Substitutions in a minibinder against a Ruminococcus haloacid dehalogenase-like hydrolase

The binder covers a mostly helical surface of a haloacid dehalogenase-like hydrolase from Ruminococcus sp., where aliphatic and aromatic side chains are bordered by charged ones. All structures here are computed, and statements about binding are predictions with no affinity measurement behind them.

Target sequence: MKAFDFDNTLYRGESTVDLLIYVIRKNKRIALWMPVIFWNLIKYKLCIISGERMEAIAESFFKDISFDREELEKYVREFWQKNSCKLENAMLKRIGKDDLIITAGPSFLFEPIKHKLGTANLICSEVDIDKGKLVYLNFSSNKVKRFREVYGERKISAFYTDSYNDQAMMDISDKVFLIKIKRRKVKRIK

Starting binder, 65 residues: LRLWYAATERRGLAALAAYKRQVRRRRRNGDDDDDEDEDEERIAAIERLFEIFRRLRDAVIEDDQ

Computed backbone of the complex, before any changes:
């Protein structure tokens, strides 16, 4: 089983950020939250506030902005109409039916493009849109935790990623390939 | 709204500058462990947050036109 990150690996850029930029124009409350989120993310990175505190802030944000499900799904479809050209077809062709896409991106983001991914095996961050709740942040070691819950001790023969920051996934993978997507280069680093 | 984004960015820059000064003091004291790699990753992560925040600011300002 090969595993692929999504942002800067299969998609040119950061799809969740690009979606956020698109929807900030649709919901002014998001624009009011961004200074608060940014400042607290800085404090979190500097270890001034805990991860639990940062999660509480994120939960308050999702609760306050209260997207209607149909409205959000419409915006995601519109987003892909404009941004599907950023999908990197050369990398998507490497994905076999039994391979995995594993990403911190939210599952609702991938719904309109599922048919383009080449596999049904997808691990995402889990969001309850109706309750405005982040149920599972599929980031860092949480990627490995969810992977083990779904696939057990399944071997990852190769992991494709854009950076050294995904150390937990790299540690459980036999081979690791670093993607420089803007230069269309693939380099083996493990 | 514009002024608040600018004030928040200034606060973030001050916090990053303070952290960078702390890193430089630590390195002058000859602390030569894995903290150097962690410090560099932390700075890079924060600088990426600034890049994202500026993109969001620009999207907000463009929508007001």
């Amino acid at each position: 089983m090969k595993a692929f990150d999504f942002d800067n690996t299969l998609y040119r850029g950061e799809s969740t950020v690009d979606l956020l930029i698109y929807v900030i124009r649709k919901n002014k409350r998001i624009a009011l939250w961004m200074p608060v989120i940014f400042w607290n993310l800085i404090k979190y990175k500097l270890c001034i506030i805990s991860g639990e505190r940062m999660e509480a802030i994120a939960e308050s944000f999702f609760k306050d902005i209260s997207f209607d499900r149909e409205e959000l799904e419409k915006y995601v479809r519109e987003f892909w109409q404009k941004n599907s050209c950023k999908l990197e077809n050369a990398m998507l062709k490497r994905i076999g039916k039994d391979d995995l896409i594993i990403t911190a991106g939210p599952s609702f983001l991938f719904e309109p493009i599922k048919h383009k991914l080449g596999t049904a095996n997808l691990i995402c961050s889990e969001v309850d849109i109706d309750k405005g709740k982040l149920v599972y942040l599929n980031f860092s070691s949480n990627k490995v935790k969810r992977f083990r819950e779904v696939y057990g001790e399944r071997k990852i023969s190769a992991f494709y990623t854009d950076s050294y920051n995904d150390q937990a996934m790299m540690d459980i993978s036999d081979k690791v390939f670093l993607i420089k997507i803007k230069r269309r280069k693939v380099k083996r680093i493990k | 709204l514009r002024l608040w984004y600018a004030a928040t960015e200034r606060r973030g820059l001050a916090a990053l500058a303070a952290y960078k000064r702390q890193v430089r003091r630590r390195r002058r004291n000859g602390d030569d462990d894995d903290d150097e790699d962690e410090d560099e990753e932390r700075i890079a992560a924060i600088e990426r947050l600034f890049e994202i925040f500026r993109r969001l600011r620009d999207a907000v300002i463009e929508d007001d036109q």

The binder's first helix lies along target residues A31 to L46. Its second crosses the target's L46, I42, F38 and M34, reaches V17, L20, I21 and I24, and forms salt bridges with E14, D18 and R25. Each round makes substitutions in the parent, the best design so far, and is judged against it.

Round 1 introduces A15W + E41R and is predicted to bind worse. The tryptophan keeps the alanine's contact with target W39 and adds I48, while position 41 makes no steady contact as either residue. Binder R42, however, loses its hydrogen bond to the target's K45 backbone and its packing against K45 and L46. The bulky ring may disturb this end of the interface.

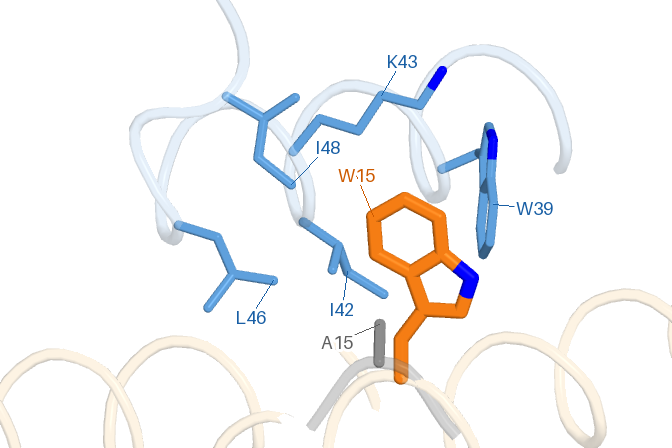
A15W beside target W39, L46 and I48, with the old side chain gray, the new one orange and target residues blue. In every panel, a dashed line is a polar contact in that particular model; some don't hold up in repeat predictions, and the text doesn't count them.

In round 2, A15I + F53V is predicted to bind far worse. I15 touches target L46 as well as W39. At position 53, the phenylalanine spans target M34, P35 and F38, whereas valine reaches only F38. Underfilling this hydrophobic patch is a plausible cause, although a cost from I15 cannot be excluded.

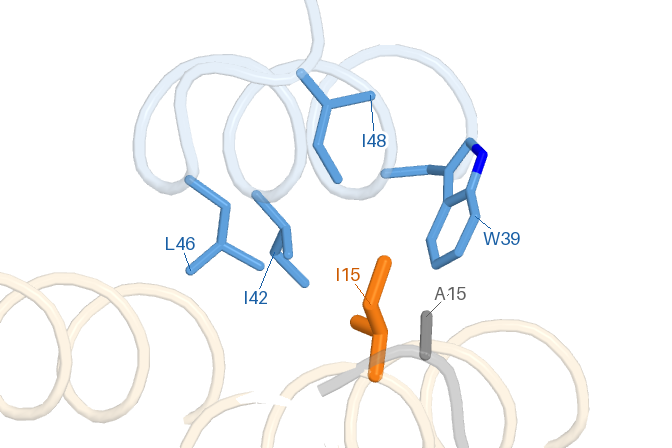
A15I near target W39, I42 and L46.

Round 3, L56R + V60M, also gives much worse predicted binding. L56 rests on target L20, I21 and M34, but arginine touches only I24, and M60 gives up the valine's contacts with I24 and A31. Binder R55 loses its salt bridge to target D18, and new contacts appear as far away as K187. A charge on this nonpolar surface probably unsettles the helix.

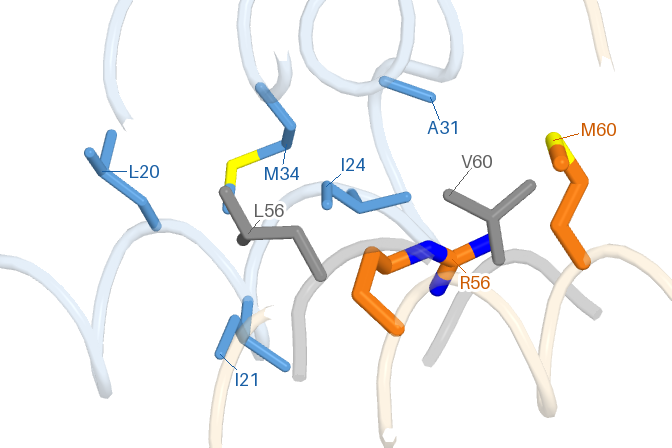
L56R + V60M among target L20, I21, I24, A31 and M34.

With Y5R + L49Y in round 4, the design is predicted to bind far worse. Y5 hydrogen-bonds to the target's A31 backbone and lies against M34 and P35, while arginine finds no steady partner. Y49 retains target F38 and L41 but trades I42 for K45, perhaps because the ring fits poorly in the leucine's place. Either change could account for the decline.

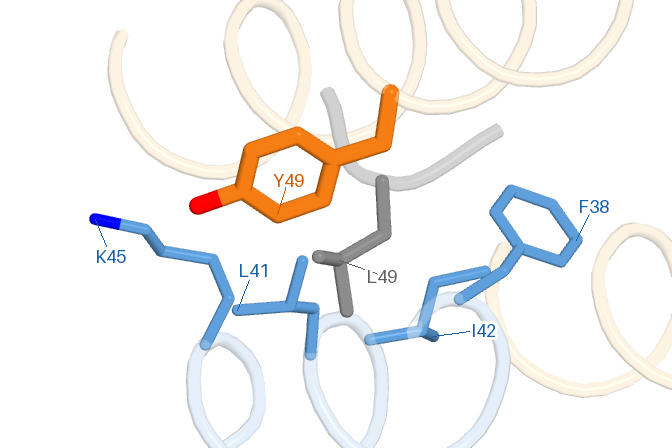
L49Y beside target F38, L41, I42 and K45.

Round 5 tests R48Y + F53I, which is predicted to bind worse. The salt bridge from R48 to target E14 becomes a hydrogen bond with some packing, so the charge pairing is lost. I53 keeps target M34 and F38 but misses P35. As in round 2, a branched aliphatic residue covers less of this patch than the ring does.

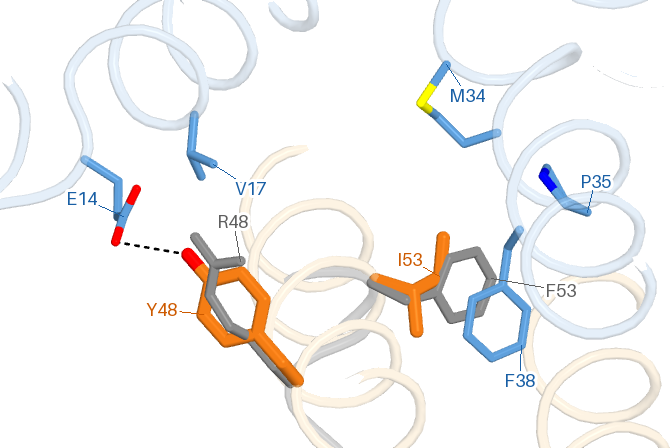
R48Y + F53I with target E14, M34, P35 and F38.

Predicted binding is about the same after I46L + F53Y in round 6. Leucine meets the same target residues as isoleucine: I42, K45 and L46. Y53 holds P35 and F38 but not M34, and binder L49 slips away from target F38 and I42. These conservative substitutions seem tolerated despite the lost contacts, and the parent is unchanged.

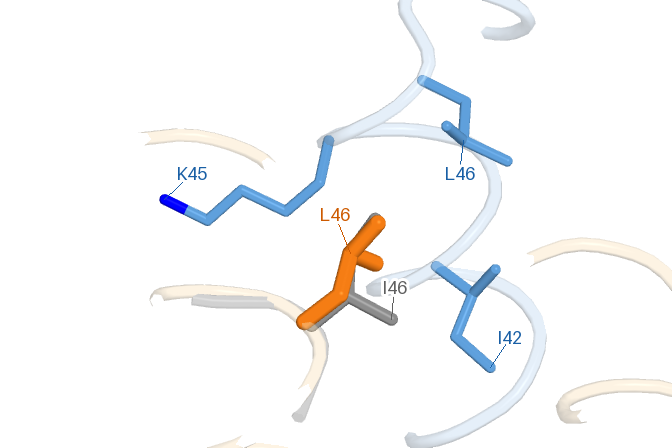
I46L against target I42, K45 and L46.

Round 7 brings A59E + D63M and is predicted to bind better. A59 only grazes the target, whereas glutamate lies along I21 and I24 and forms a salt bridge with R25. M63 keeps the aspartate's contact with target R25 and adds K28, plausibly using the nonpolar stems of these basic residues. Farther off, binder E41 now touches target Y164. Both substitutions are carried forward in the new parent.

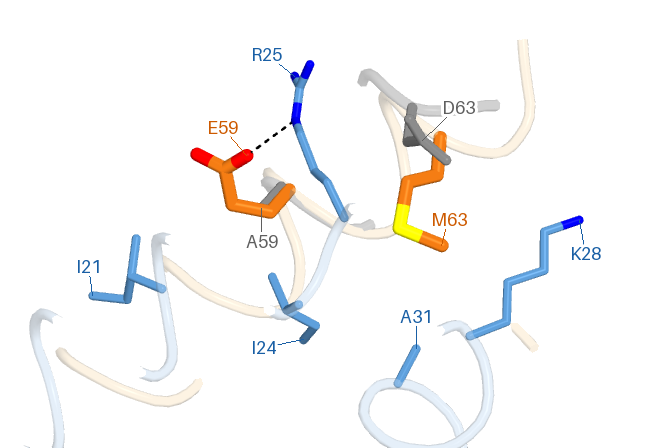
A59E + D63M near target I21, I24, R25 and K28, with the old binder overlaid on the new pose.

Y5F + L49A, in round 8, is predicted to bind worse than this parent. Phenylalanine preserves the packing on target M34 and P35, but without a hydroxyl it cannot hydrogen-bond to the A31 backbone. Alanine at 49 keeps only target F38, leaving L41 and I42, and binder F50 also loses I42. The polar and hydrophobic losses may both contribute.

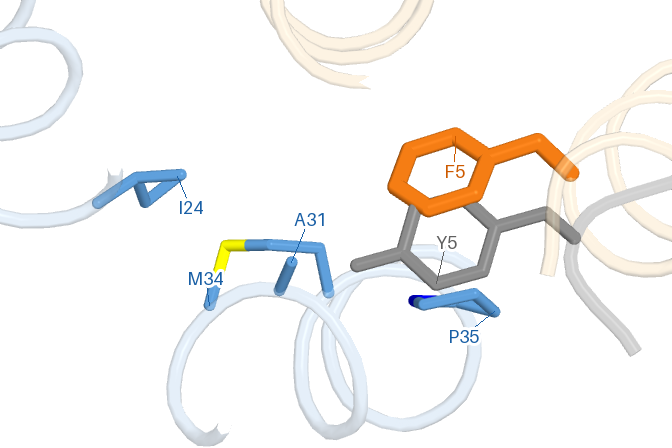
Y5F beside target A31, M34 and P35.

Round 9 combines A45I + L49A, and predicted binding is again worse. I45 adds target F139 to the alanine's contact with K45, but A49 once more abandons L41 and I42. The shared substitution suggests that position 49 needs the leucine's reach, though it is never changed alone.

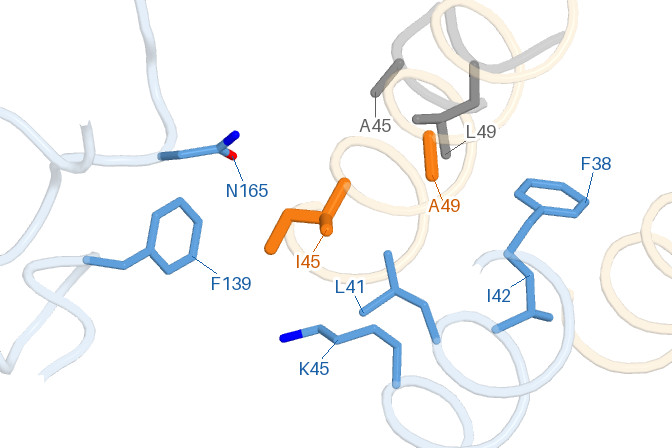
A45I + L49A with target F38, L41, I42, K45 and F139.

In round 10, R11L + I52L leaves predicted binding essentially unchanged. L11 rests on target W39 as the arginine does, suggesting that this contact needs a carbon chain more than a charge. L52 keeps target V17 and adds E14, while binder L56 and E59 lose I24. Neither substitution is retained.

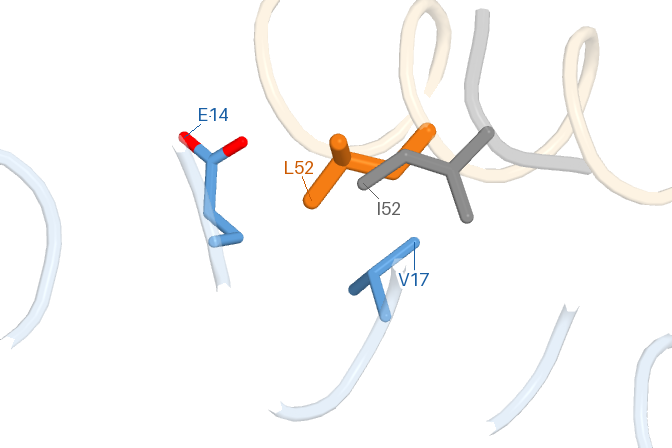
I52L next to target E14 and V17.

Round 11 makes F53Y + L56F, and the design is predicted to bind better. Y53 covers target M34, P35 and F38, just as phenylalanine does. F56 keeps the leucine's contacts in this parent, L20, I21, I24 and M34, and extends to V17. Fuller coverage of this hydrophobic surface is the likelier explanation, since F53Y brings no apparent gain in round 6. Both substitutions enter the parent.

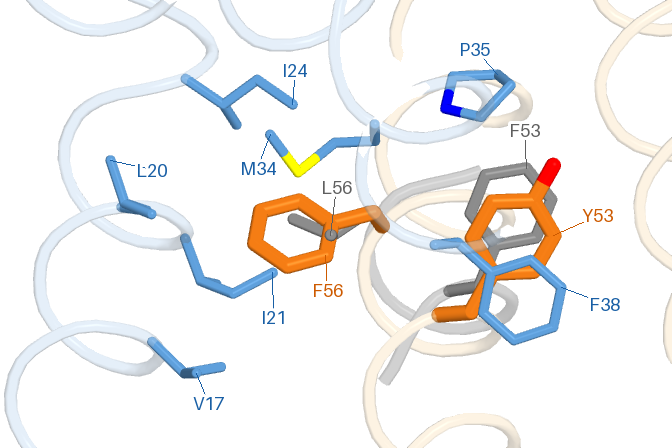
F53Y + L56F against target V17, L20, I21, I24, M34, P35 and F38.

For N29D + E41R in round 12, the prediction is about the same as for the parent. Position 29 has no steady target contact before or after, and R41 touches target Y164 as the glutamate does. Binder R48 gains a salt bridge with target D162, without evident benefit.

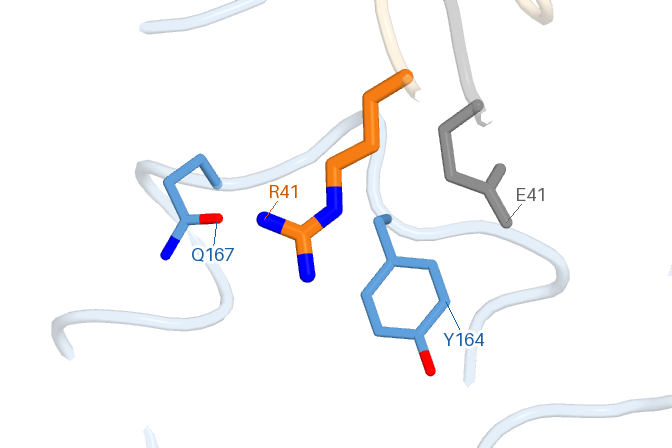
E41R near target Y164 and Q167.

Round 13, D35S + E41R, likewise makes little difference to predicted binding. Neither aspartate nor serine at 35 engages the target steadily. R41 again meets target Y164, and the bridge from binder R48 to target D162 recurs. Position 41 appears to accept either charge, which points toward A15W as the problem in round 1, albeit in a different parent.

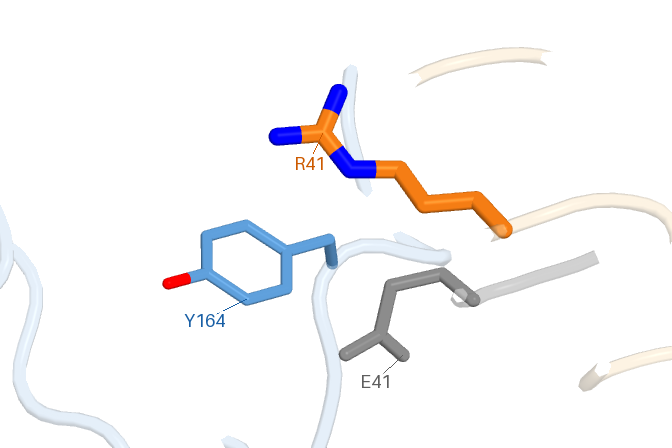
E41R beside target Y164.

W4Y + E41R is predicted to bind about as well as the parent in round 14. The smaller ring keeps target P35 but loses L32 and V36, while R41 stays on Y164. Those lost contacts, near the binder's N terminus, may contribute little.

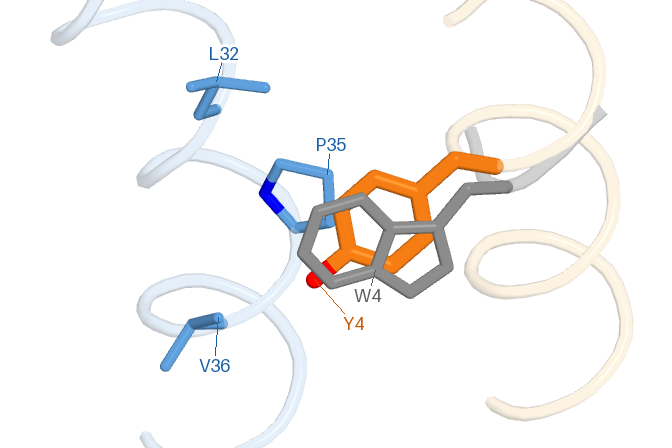
W4Y with target L32, P35 and V36.

Round 15 introduces A45V + F56I and is predicted to bind worse. Valine touches target K45, as alanine does. I56 retains only M34, losing the ring's contacts with target V17, L20, I21 and I24. That loss probably dominates, although both branched replacements for A45 occur in designs that fare worse.

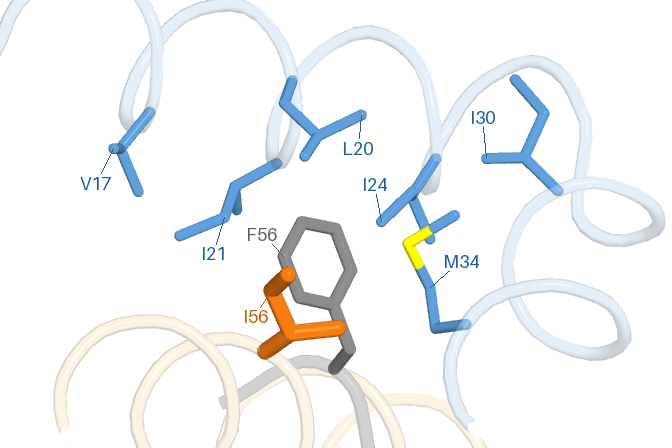
F56I among target V17, L20, I21, I24 and M34.

In round 16, Y53F + E59A has no clear effect on predicted binding. F53 covers the same target residues as tyrosine. A59 gives up the salt bridge with target R25 and the contact with I21, and only brushes I24, which binder M63 now reaches. Reversing these two earlier changes at no clear cost suggests that F56 and M63 matter more, though neither is tested alone. The parent stands.

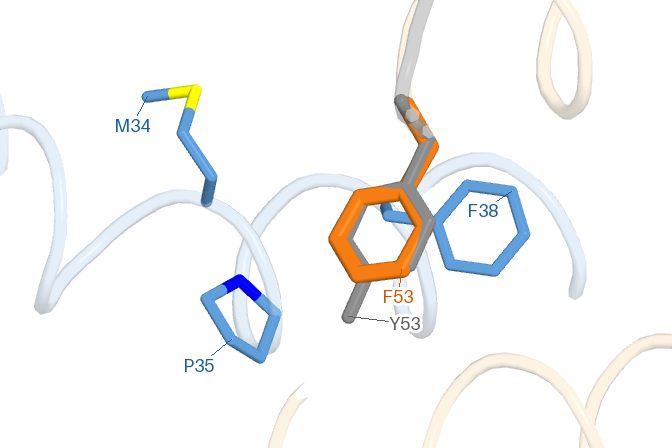
Y53F against target M34, P35 and F38.

The best design overall comes from round 11 and carries F53Y + L56F + A59E + D63M. It is predicted to bind better than the starting binder, with a confidently modelled interface.

Final sequence: LRLWYAATERRGLAALAAYKRQVRRRRRNGDDDDDEDEDEERIAAIERLFEIYRRFRDEVIEMDQ

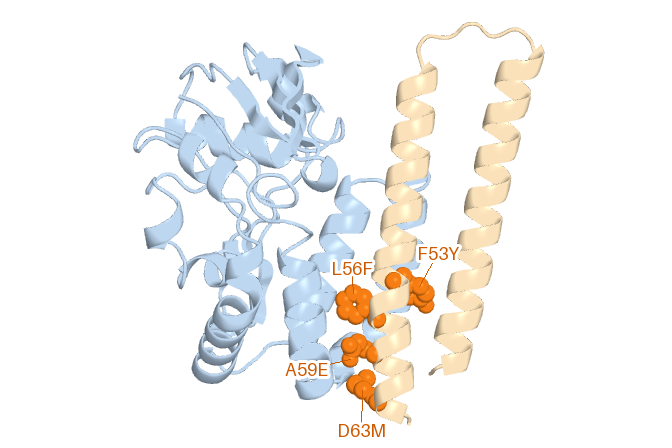
The whole final complex, with the target pale blue, the binder pale orange and side chains that differ from the start as orange spheres.

Since every round changes a pair of residues, preferences at single positions are inferences. The predictions favor a hydrophobic strip along the binder's second helix: leucine at 49 against target F38, L41 and I42; phenylalanine or tyrosine at 53 over M34, P35 and F38; and phenylalanine at 56 across V17, L20, I21, I24 and M34. They also favor keeping Y5, which combines ring packing with a hydrogen bond to the target's A31 backbone, and methionine at 63 beside target R25 and K28. Binder R48, R55 and E62 complement target E14, D18 and R25, while the extra salt bridge from E59 appears dispensable. Positions 4, 11, 29, 35, 41, 46 and 52 seem to tolerate the replacements tried. The predictions argue against branched aliphatic residues at 53, isoleucine or arginine at 56, alanine or tyrosine at 49 and, less certainly, added bulk at 15 and 45.